# Mutations at a nanobody interface with a Bacteroidota acyl carrier protein

The surface that the binder covers on this Bacteroidota acyl carrier protein includes a helix near the N-terminus, the loop that follows it and part of a later helix. It mixes glutamates with hydrophobic side chains. The binder is a nanobody (VHH) of 119 residues.

Target sequence: MEDKFLSLFREQFMETDIAAINHNTEFRTIGEWSSLLALCVIAMVDENYGVKLSDVDMKSCTRVADIYSIVSSRS

Starting binder sequence: QVQLVESGGGLVQAGGSLRLSCGASGTFVSIRRGGWYRQASGKQRELVASITSAGIALYADSVKGRFTISRDNAKNTVYLQMNSLKPEDTAVYYCKAPLRVRGVLDYYWGQGTQVTVSS

The two are predicted to dock like this:
């Protein structure tokens, strides 16, 4: 079941099997993950939720669901 | 069938410029981000440039400062402006993008467009 956040998160990738990216995925284990992709996620969150995630916020997250927890608590 | 379609390739002298375009055919879909890849004869396909929906661009070291990727949301098109072309830029250029078709997200490729840079 693909919700809005998961859908937007998946759209940031170009090389990763989309079906392998889920709420429980530890995003840093994805081979395509990089500091640039983190910036893409930060930009996507700002654009779609009006929440400005910091580098510290991202460092506190391990799973895709962790990012949304911050986003939902601040939007 | 939904397909990405490249255009703008051709033969150009070294130092010249070309602009590649990438659009979607078939069912109406939005190109939210995209990437340009190239494959020279006998080599593996490599990423040249990519752009996010928010406009963040990434370039291969070999093209930075010479190539510019852009997106026109009104035209639903991704562009690659190639300036100061060199013979080593000769390759088939491919567009790739994640597209959502009838609720299903997947990656799509174009057919490729040949770019040939003569010395």
């Amino acid at each position: 079941m693909e919700d809005k956040f998961l859908s937007l998160f998946r759209e940031q990738f170009m090389e990763t099997d989309i079906a392998a990216i889920n709420h429980n995925t530890e995003f840093r284990t994805i081979g395509e993950w990089s500091s640039l992709l983190a910036l893409c996620v930060i930009a996507m969150v700002d654009e779609n939720y009006g929440v400005k995630l910091s580098d510290v916020d991202m460092k506190s997250c391990t799973r895709v669901a962790d990012i949304y927890s911050i986003v939902s608590s601040r939007s | 069938q939904v397909q990405l379609v490249e255009s703008g390739g051709g033969l150009v002298q070294a130092g010249g410029s070309l602009r590649l375009s990438c659009g979607a055919s078939g069912t109406f879909v939005s190109i939210r981000r995209g990437g340009w890849y190239r494959q020279a004869s006998g080599k593996q396909r490599e990423l040249v440039a990519s752009i996010t929906s928010a406009g963040i661009a990434l370039y291969a070291d070999s093209v930075k400062g010479r190539f510019t990727i852009s997106r026109d949301n009104a035209k639903n098109t991704v562009y690659l402006q190639m300036n100061s072309l060199k013979p080593e830029d000769t390759a088939v250029y491919y567009c790739k993008a994640p597209l959502r078709v009838r609720g299903v997200l997947d990656y799509y490729w174009g057919q490729g467009t040949q770019v040939t840079v003569s010395s």

Residues are numbered sequentially along each chain, without an antibody numbering scheme. All structures here are computed, and every effect on binding is a judgment drawn from the modelled interface rather than a measurement. Each trial makes one mutation in the current lead, the best design so far, which at first is the starting binder.

## The CDR2 and CDR1 contacts

Trial 1 makes T52I in CDR2, where the binder's threonine rests against target C40. In its presence, predicted binding is greatly diminished, and T52 stays. The variant has no reliable binding pose. Isoleucine might seem a natural partner for cysteine, but the site may lack room for it or depend on the threonine hydroxyl.

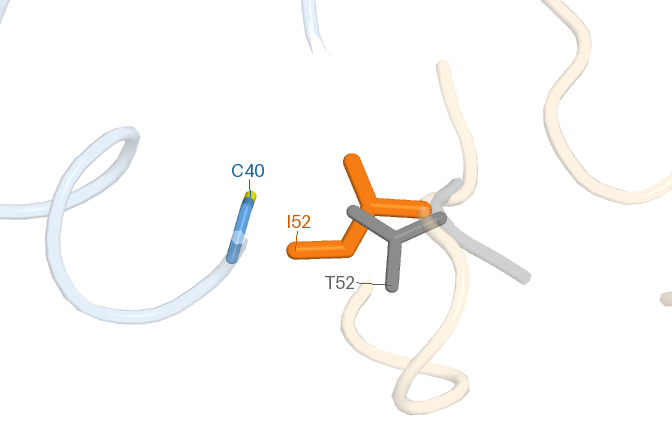
T52I beside target C40, with the old side chain in gray, the new one in orange and target residues in blue. Dashes in these pictures mark polar contacts in a single prediction; only those that persist from model to model count as bonds in the text.

Trial 2 makes R32M in CDR1, replacing an arginine that only grazes target E11. The predicted affinity trails far behind that of the current lead, and the model cannot place the variant with confidence. So faint a contact does not explain the loss, although positive charge may help near this acidic surface.

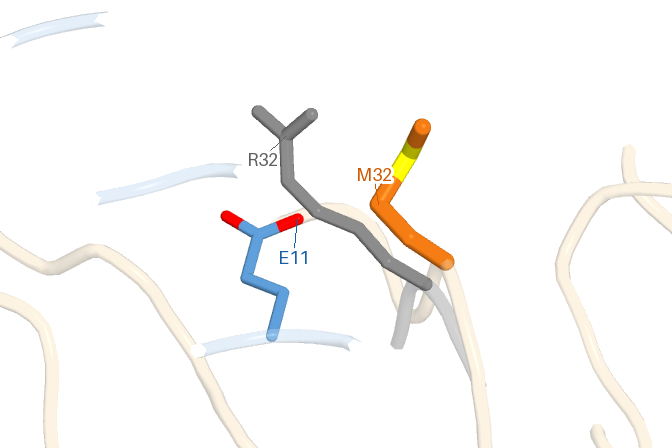
R32M and target E11.

## CDR3 along the N-terminal helix and loop

Trial 3 introduces R100E. The binder's arginine forms salt bridges with target E2 and E11 and a hydrogen bond with S7. The variant is computed to perform far worse than the current lead, and no dependable pose emerges. Reversing the charge probably turns attraction to the two glutamates into repulsion.

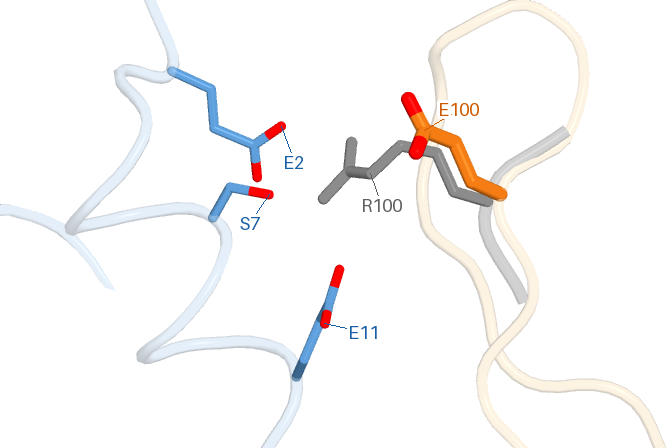
R100E laid onto the earlier design's pose, with target E2, S7 and E11.

Trial 4 introduces Y107S. The tyrosine lies against target F13, M14, T16 and I18 and hydrogen-bonds to the T16 backbone. The mutation is expected to make the binder far inferior to the current lead, and its placement on the target becomes uncertain. Serine keeps a hydroxyl but is presumably too short to cover the loop or reach its backbone.

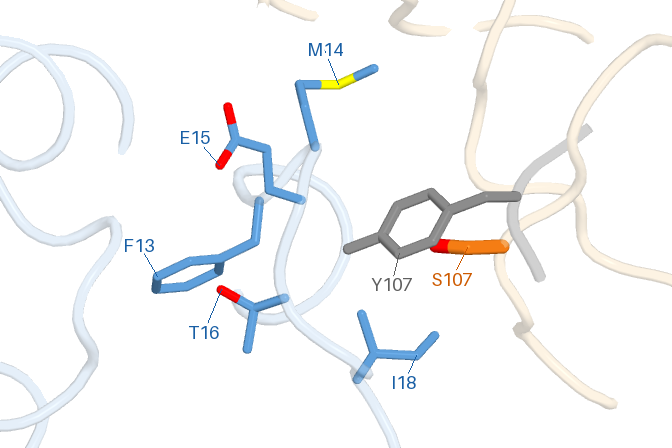
Y107S with target loop residues F13 to T16 and nearby I18.

Trial 5 replaces the same tyrosine with histidine, Y107H. This variant is predicted to perform better and becomes the current lead. H107 hydrogen-bonds to the backbone of target F13 and packs against M14 and I18. Elsewhere, binder R32 settles against target E11, while binder R100 loses its salt bridge to E2. A compact ring with a polar nitrogen may suit this loop because it can both pack and bond to the backbone.

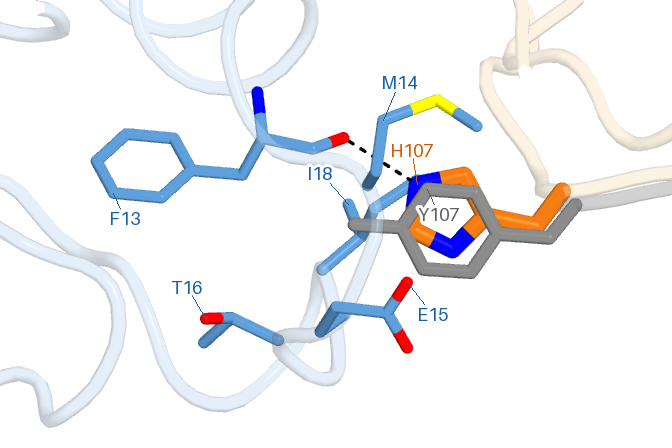
Y107H among target F13, M14, E15, T16 and I18.

Trial 6 tests R102G, at a CDR3 residue with no persistent target contact. The change seems to do essentially nothing to predicted binding, and R102 is retained. Glycine makes no lasting contact either. Set beside R100E, this suggests that the value of a binder arginine depends on where it sits.

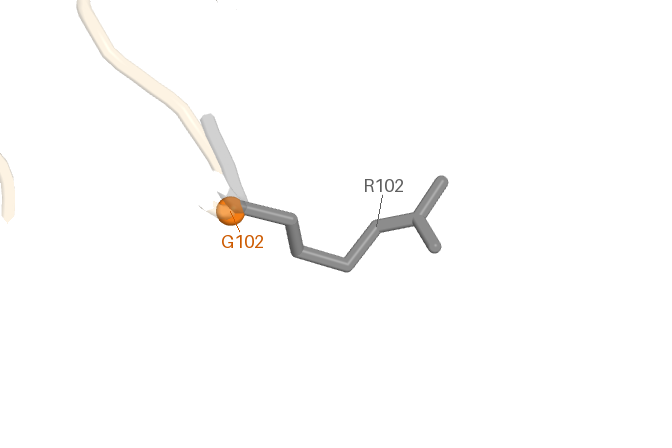
R102G, with no target residue close enough to be drawn.

## The region around target Q12 and M14

Trial 7 makes R33P in CDR1. The arginine hydrogen-bonds to the backbone of target Q12 and packs against Q12 and M14. With proline present, predicted binding is enhanced, and the mutation joins Y107H in the current lead. P33 gives up the hydrogen bond and sits against target E11 and M14. Its small, rigid ring may steady CDR1 and suit the methionine better than a long, charged side chain does.

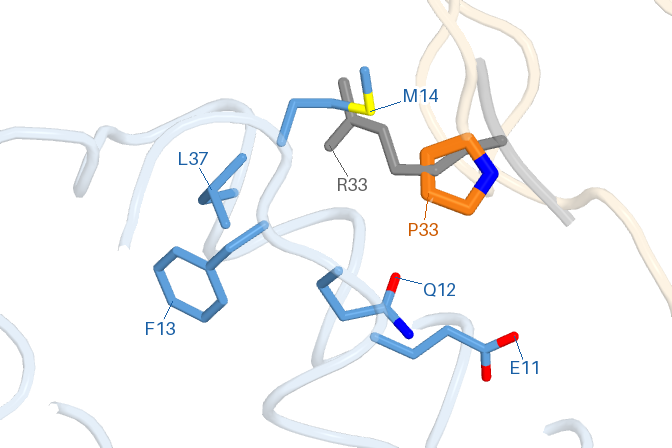
R33P near target E11, Q12, F13, M14 and L37.

Trial 8 makes S53T in CDR2, where the serine hydrogen-bonds to target Q12. The computed affinity roughly equals that of the current lead, so S53 stays. Threonine preserves the bond and adds packing against Q12. The hydroxyl common to both residues probably does the useful work, with the extra methyl group merely tolerated.

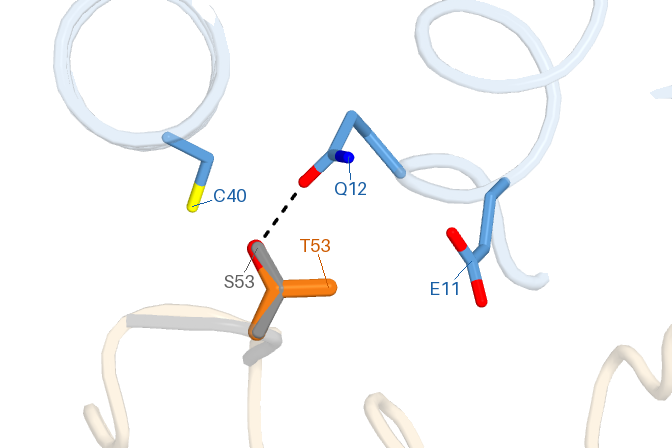
S53T with target E11, Q12 and C40.

Trial 9 tests K96R at the base of CDR3. The lysine packs against target M14, hydrogen-bonds to its backbone and forms a salt bridge with E15. The variant performs far worse than the current lead in the prediction. R96 only brushes M14 and E15. Although the charge is conserved, the broad guanidinium group apparently cannot take the place of lysine's compact amino group.

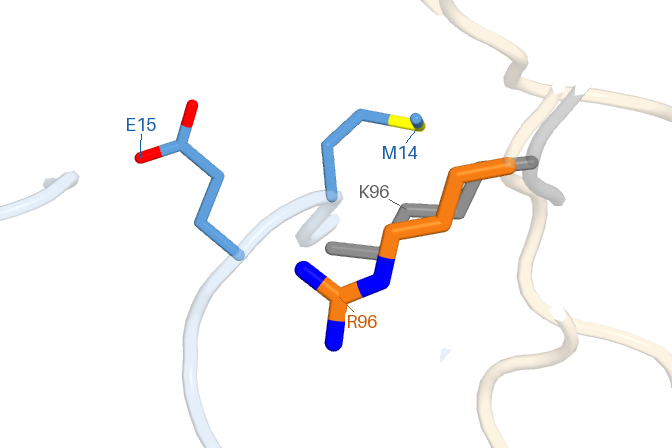
K96R beside target M14 and E15.

Trial 10 introduces P33K, replacing the proline that lies against target E11 and M14. The mutation is predicted to leave the binder far inferior to the current lead, and P33 is kept. K33 recovers the contacts of the original arginine, bonding to the Q12 backbone and packing on Q12 and M14, while binder P98 also meets M14. Both long, basic residues thus rank below proline despite their hydrogen bond, which points to shape or loop rigidity as the likelier requirement.

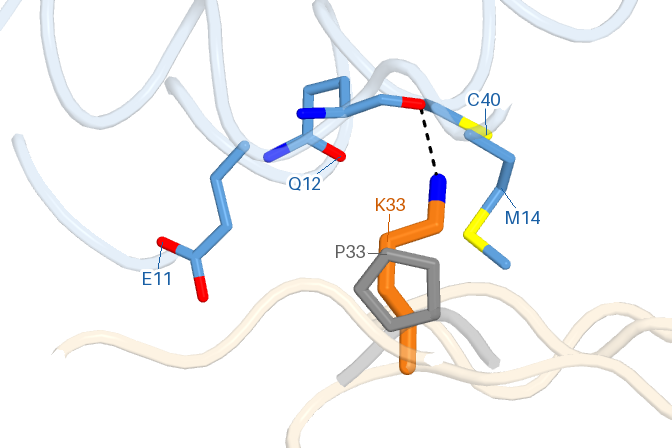
P33K with target E11, Q12, M14 and C40.

## CDR3 beside target I18

Trial 11 makes L105K. The binder's leucine packs against target R10, E11 and I18. The variant is expected to perform far worse than the current lead, and the model finds no convincing pose for it. Lysine could in principle pair with E11, but it probably brings charge too near R10 and replaces a well-shaped hydrophobic partner for I18.

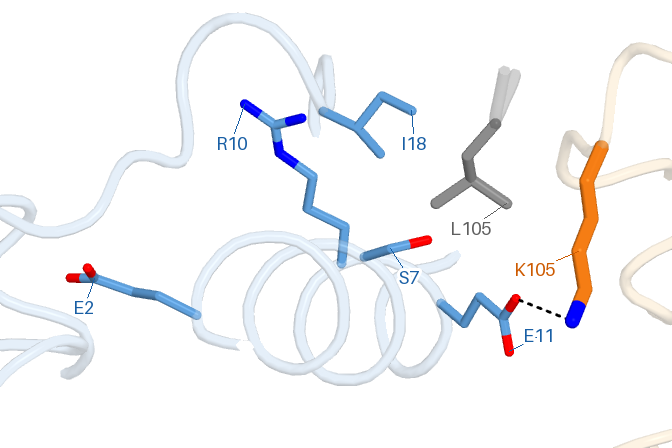
L105K with target E2, S7, R10, E11 and I18.

Trial 12 makes H107F, replacing the histidine that bonds to the target F13 backbone and packs on M14 and I18. The change seems to hurt predicted binding severely, and H107 stays. Phenylalanine packs against F13, M14 and I18 but forms no hydrogen bond. Taken together, the four residues tried here suggest that the site needs both a ring and a polar group: histidine and tyrosine offer both, serine and phenylalanine only one each.

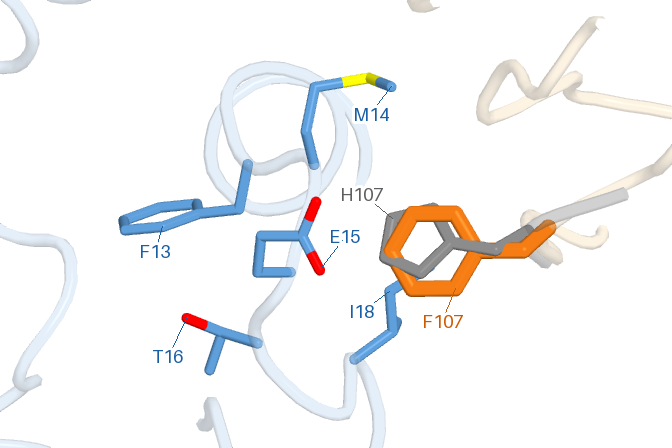
H107F against target residues F13 to T16 and I18.

Trial 13 introduces L105P at the leucine that covers target R10, E11 and I18. In its presence, modelled binding is diminished, and L105 is retained. P105 still touches R10 and I18 but trades E11 for S7. The rest of CDR3 adjusts: binder R100 loses its hydrogen bond to target S7 and packs on E11, the G103 backbone bonds to S7, and P98 meets M14. Proline keeps the site nonpolar, which may be why it costs less than lysine, but it probably bends the loop into a poorer fit.

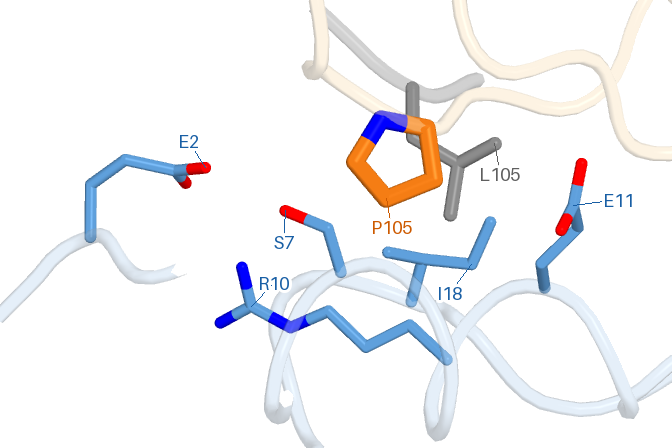
L105P near target E2, S7, R10, E11 and I18.

## The target's C40 helix and M14 side chain

Trial 14 makes A54L in CDR2, where the alanine only just reaches target C40. The predicted affinity exceeds that of the current lead, and the mutation is carried forward with Y107H and R33P. L54 spreads across target L39, C40 and A43. Covering this hydrophobic helix face appears to outweigh an accompanying loss, the salt bridge between binder K96 and target E15.

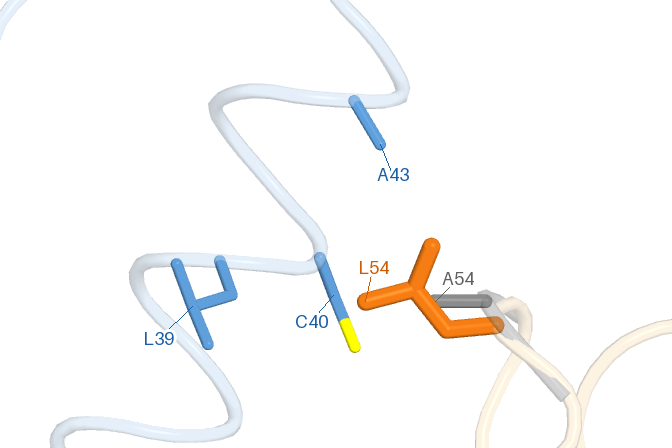
A54L facing target L39, C40 and A43.

Trial 15 makes G35V at the end of CDR1, where the glycine is in marginal contact with target M14. The variant is computed to perform worse than the current lead, so G35 stays. V35 and binder S50 now pack against M14, but binder K96 no longer does, and the framework residue Y37 loses its packing on target E15. The added bulk may push the target loop away from its established partners.

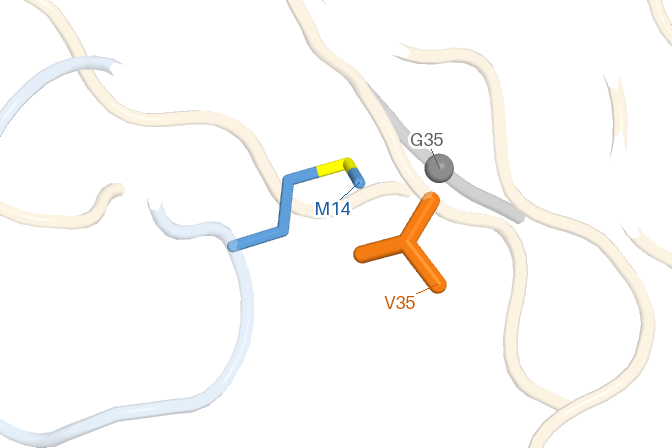
G35V and target M14.

Trial 16 tests A97W in CDR3, at another small residue that skims target M14. The mutation is expected to make the binder inferior to the current lead and is not adopted. W97 finds no stable target contact. Binder I31 and P98 gain contacts with target E11 and M14, respectively, but Y37 loses both its hydrogen bond and its packing with E15, and L54 leaves A43. The large ring probably shifts the interface without contributing to it.

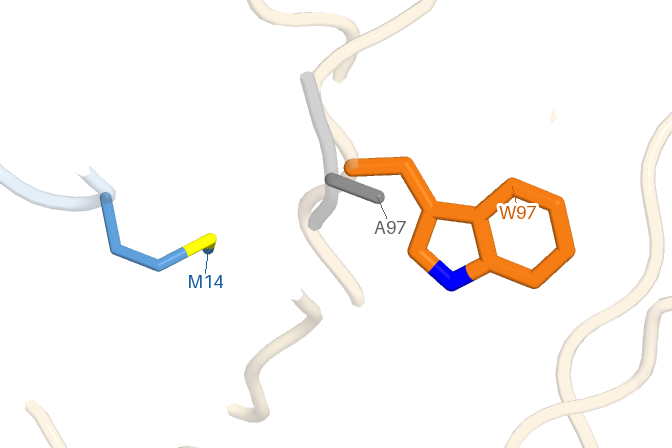
A97W and target M14.

## The resulting interface

The best design overall carries R33P, A54L and Y107H. It is predicted to bind far better than the starting binder, with a confidently modelled interface.

Final binder sequence: QVQLVESGGGLVQAGGSLRLSCGASGTFVSIRPGGWYRQASGKQRELVASITSLGIALYADSVKGRFTISRDNAKNTVYLQMNSLKPEDTAVYYCKAPLRVRGVLDHYWGQGTQVTVSS

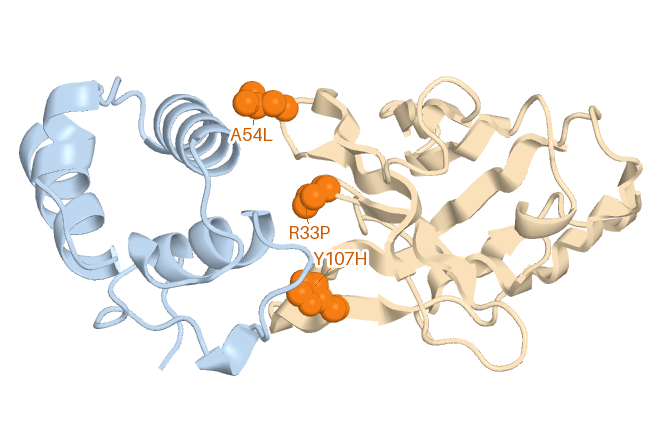
The whole final complex, with the target in pale blue, the binder in pale orange and side chains that differ from the start as orange spheres.

At the target's loop, the predictions favor a close fit around M14 combined with hydrogen bonds to the backbone. Binder P33 supplies a compact nonpolar contact, K96 bonds to the M14 backbone, and H107 offers a polar ring that bonds to the F13 backbone. Binder Y37 holds target E15.

Along the N-terminal helix, they favor arginine at binder position 100 for target S7 and E11, leucine at 105 for R10, E11 and I18, and serine or threonine at 53 for Q12. Arginine is also preferred over methionine at 32, and in the final model it pairs with target E47. The later helix suits hydrophobic cover, with binder L54 on L39, C40 and A43, binder I56 and L58 on L36, and the smaller T52 on L36 and C40.

The predictions argue against an acidic residue at binder position 100, lysine or proline at 105, long basic side chains at 33, and added bulk at 35 or 97. They also disfavor the seemingly mild exchanges T52I and K96R, and any residue at 107 that lacks either a ring or a hydrogen-bonding group.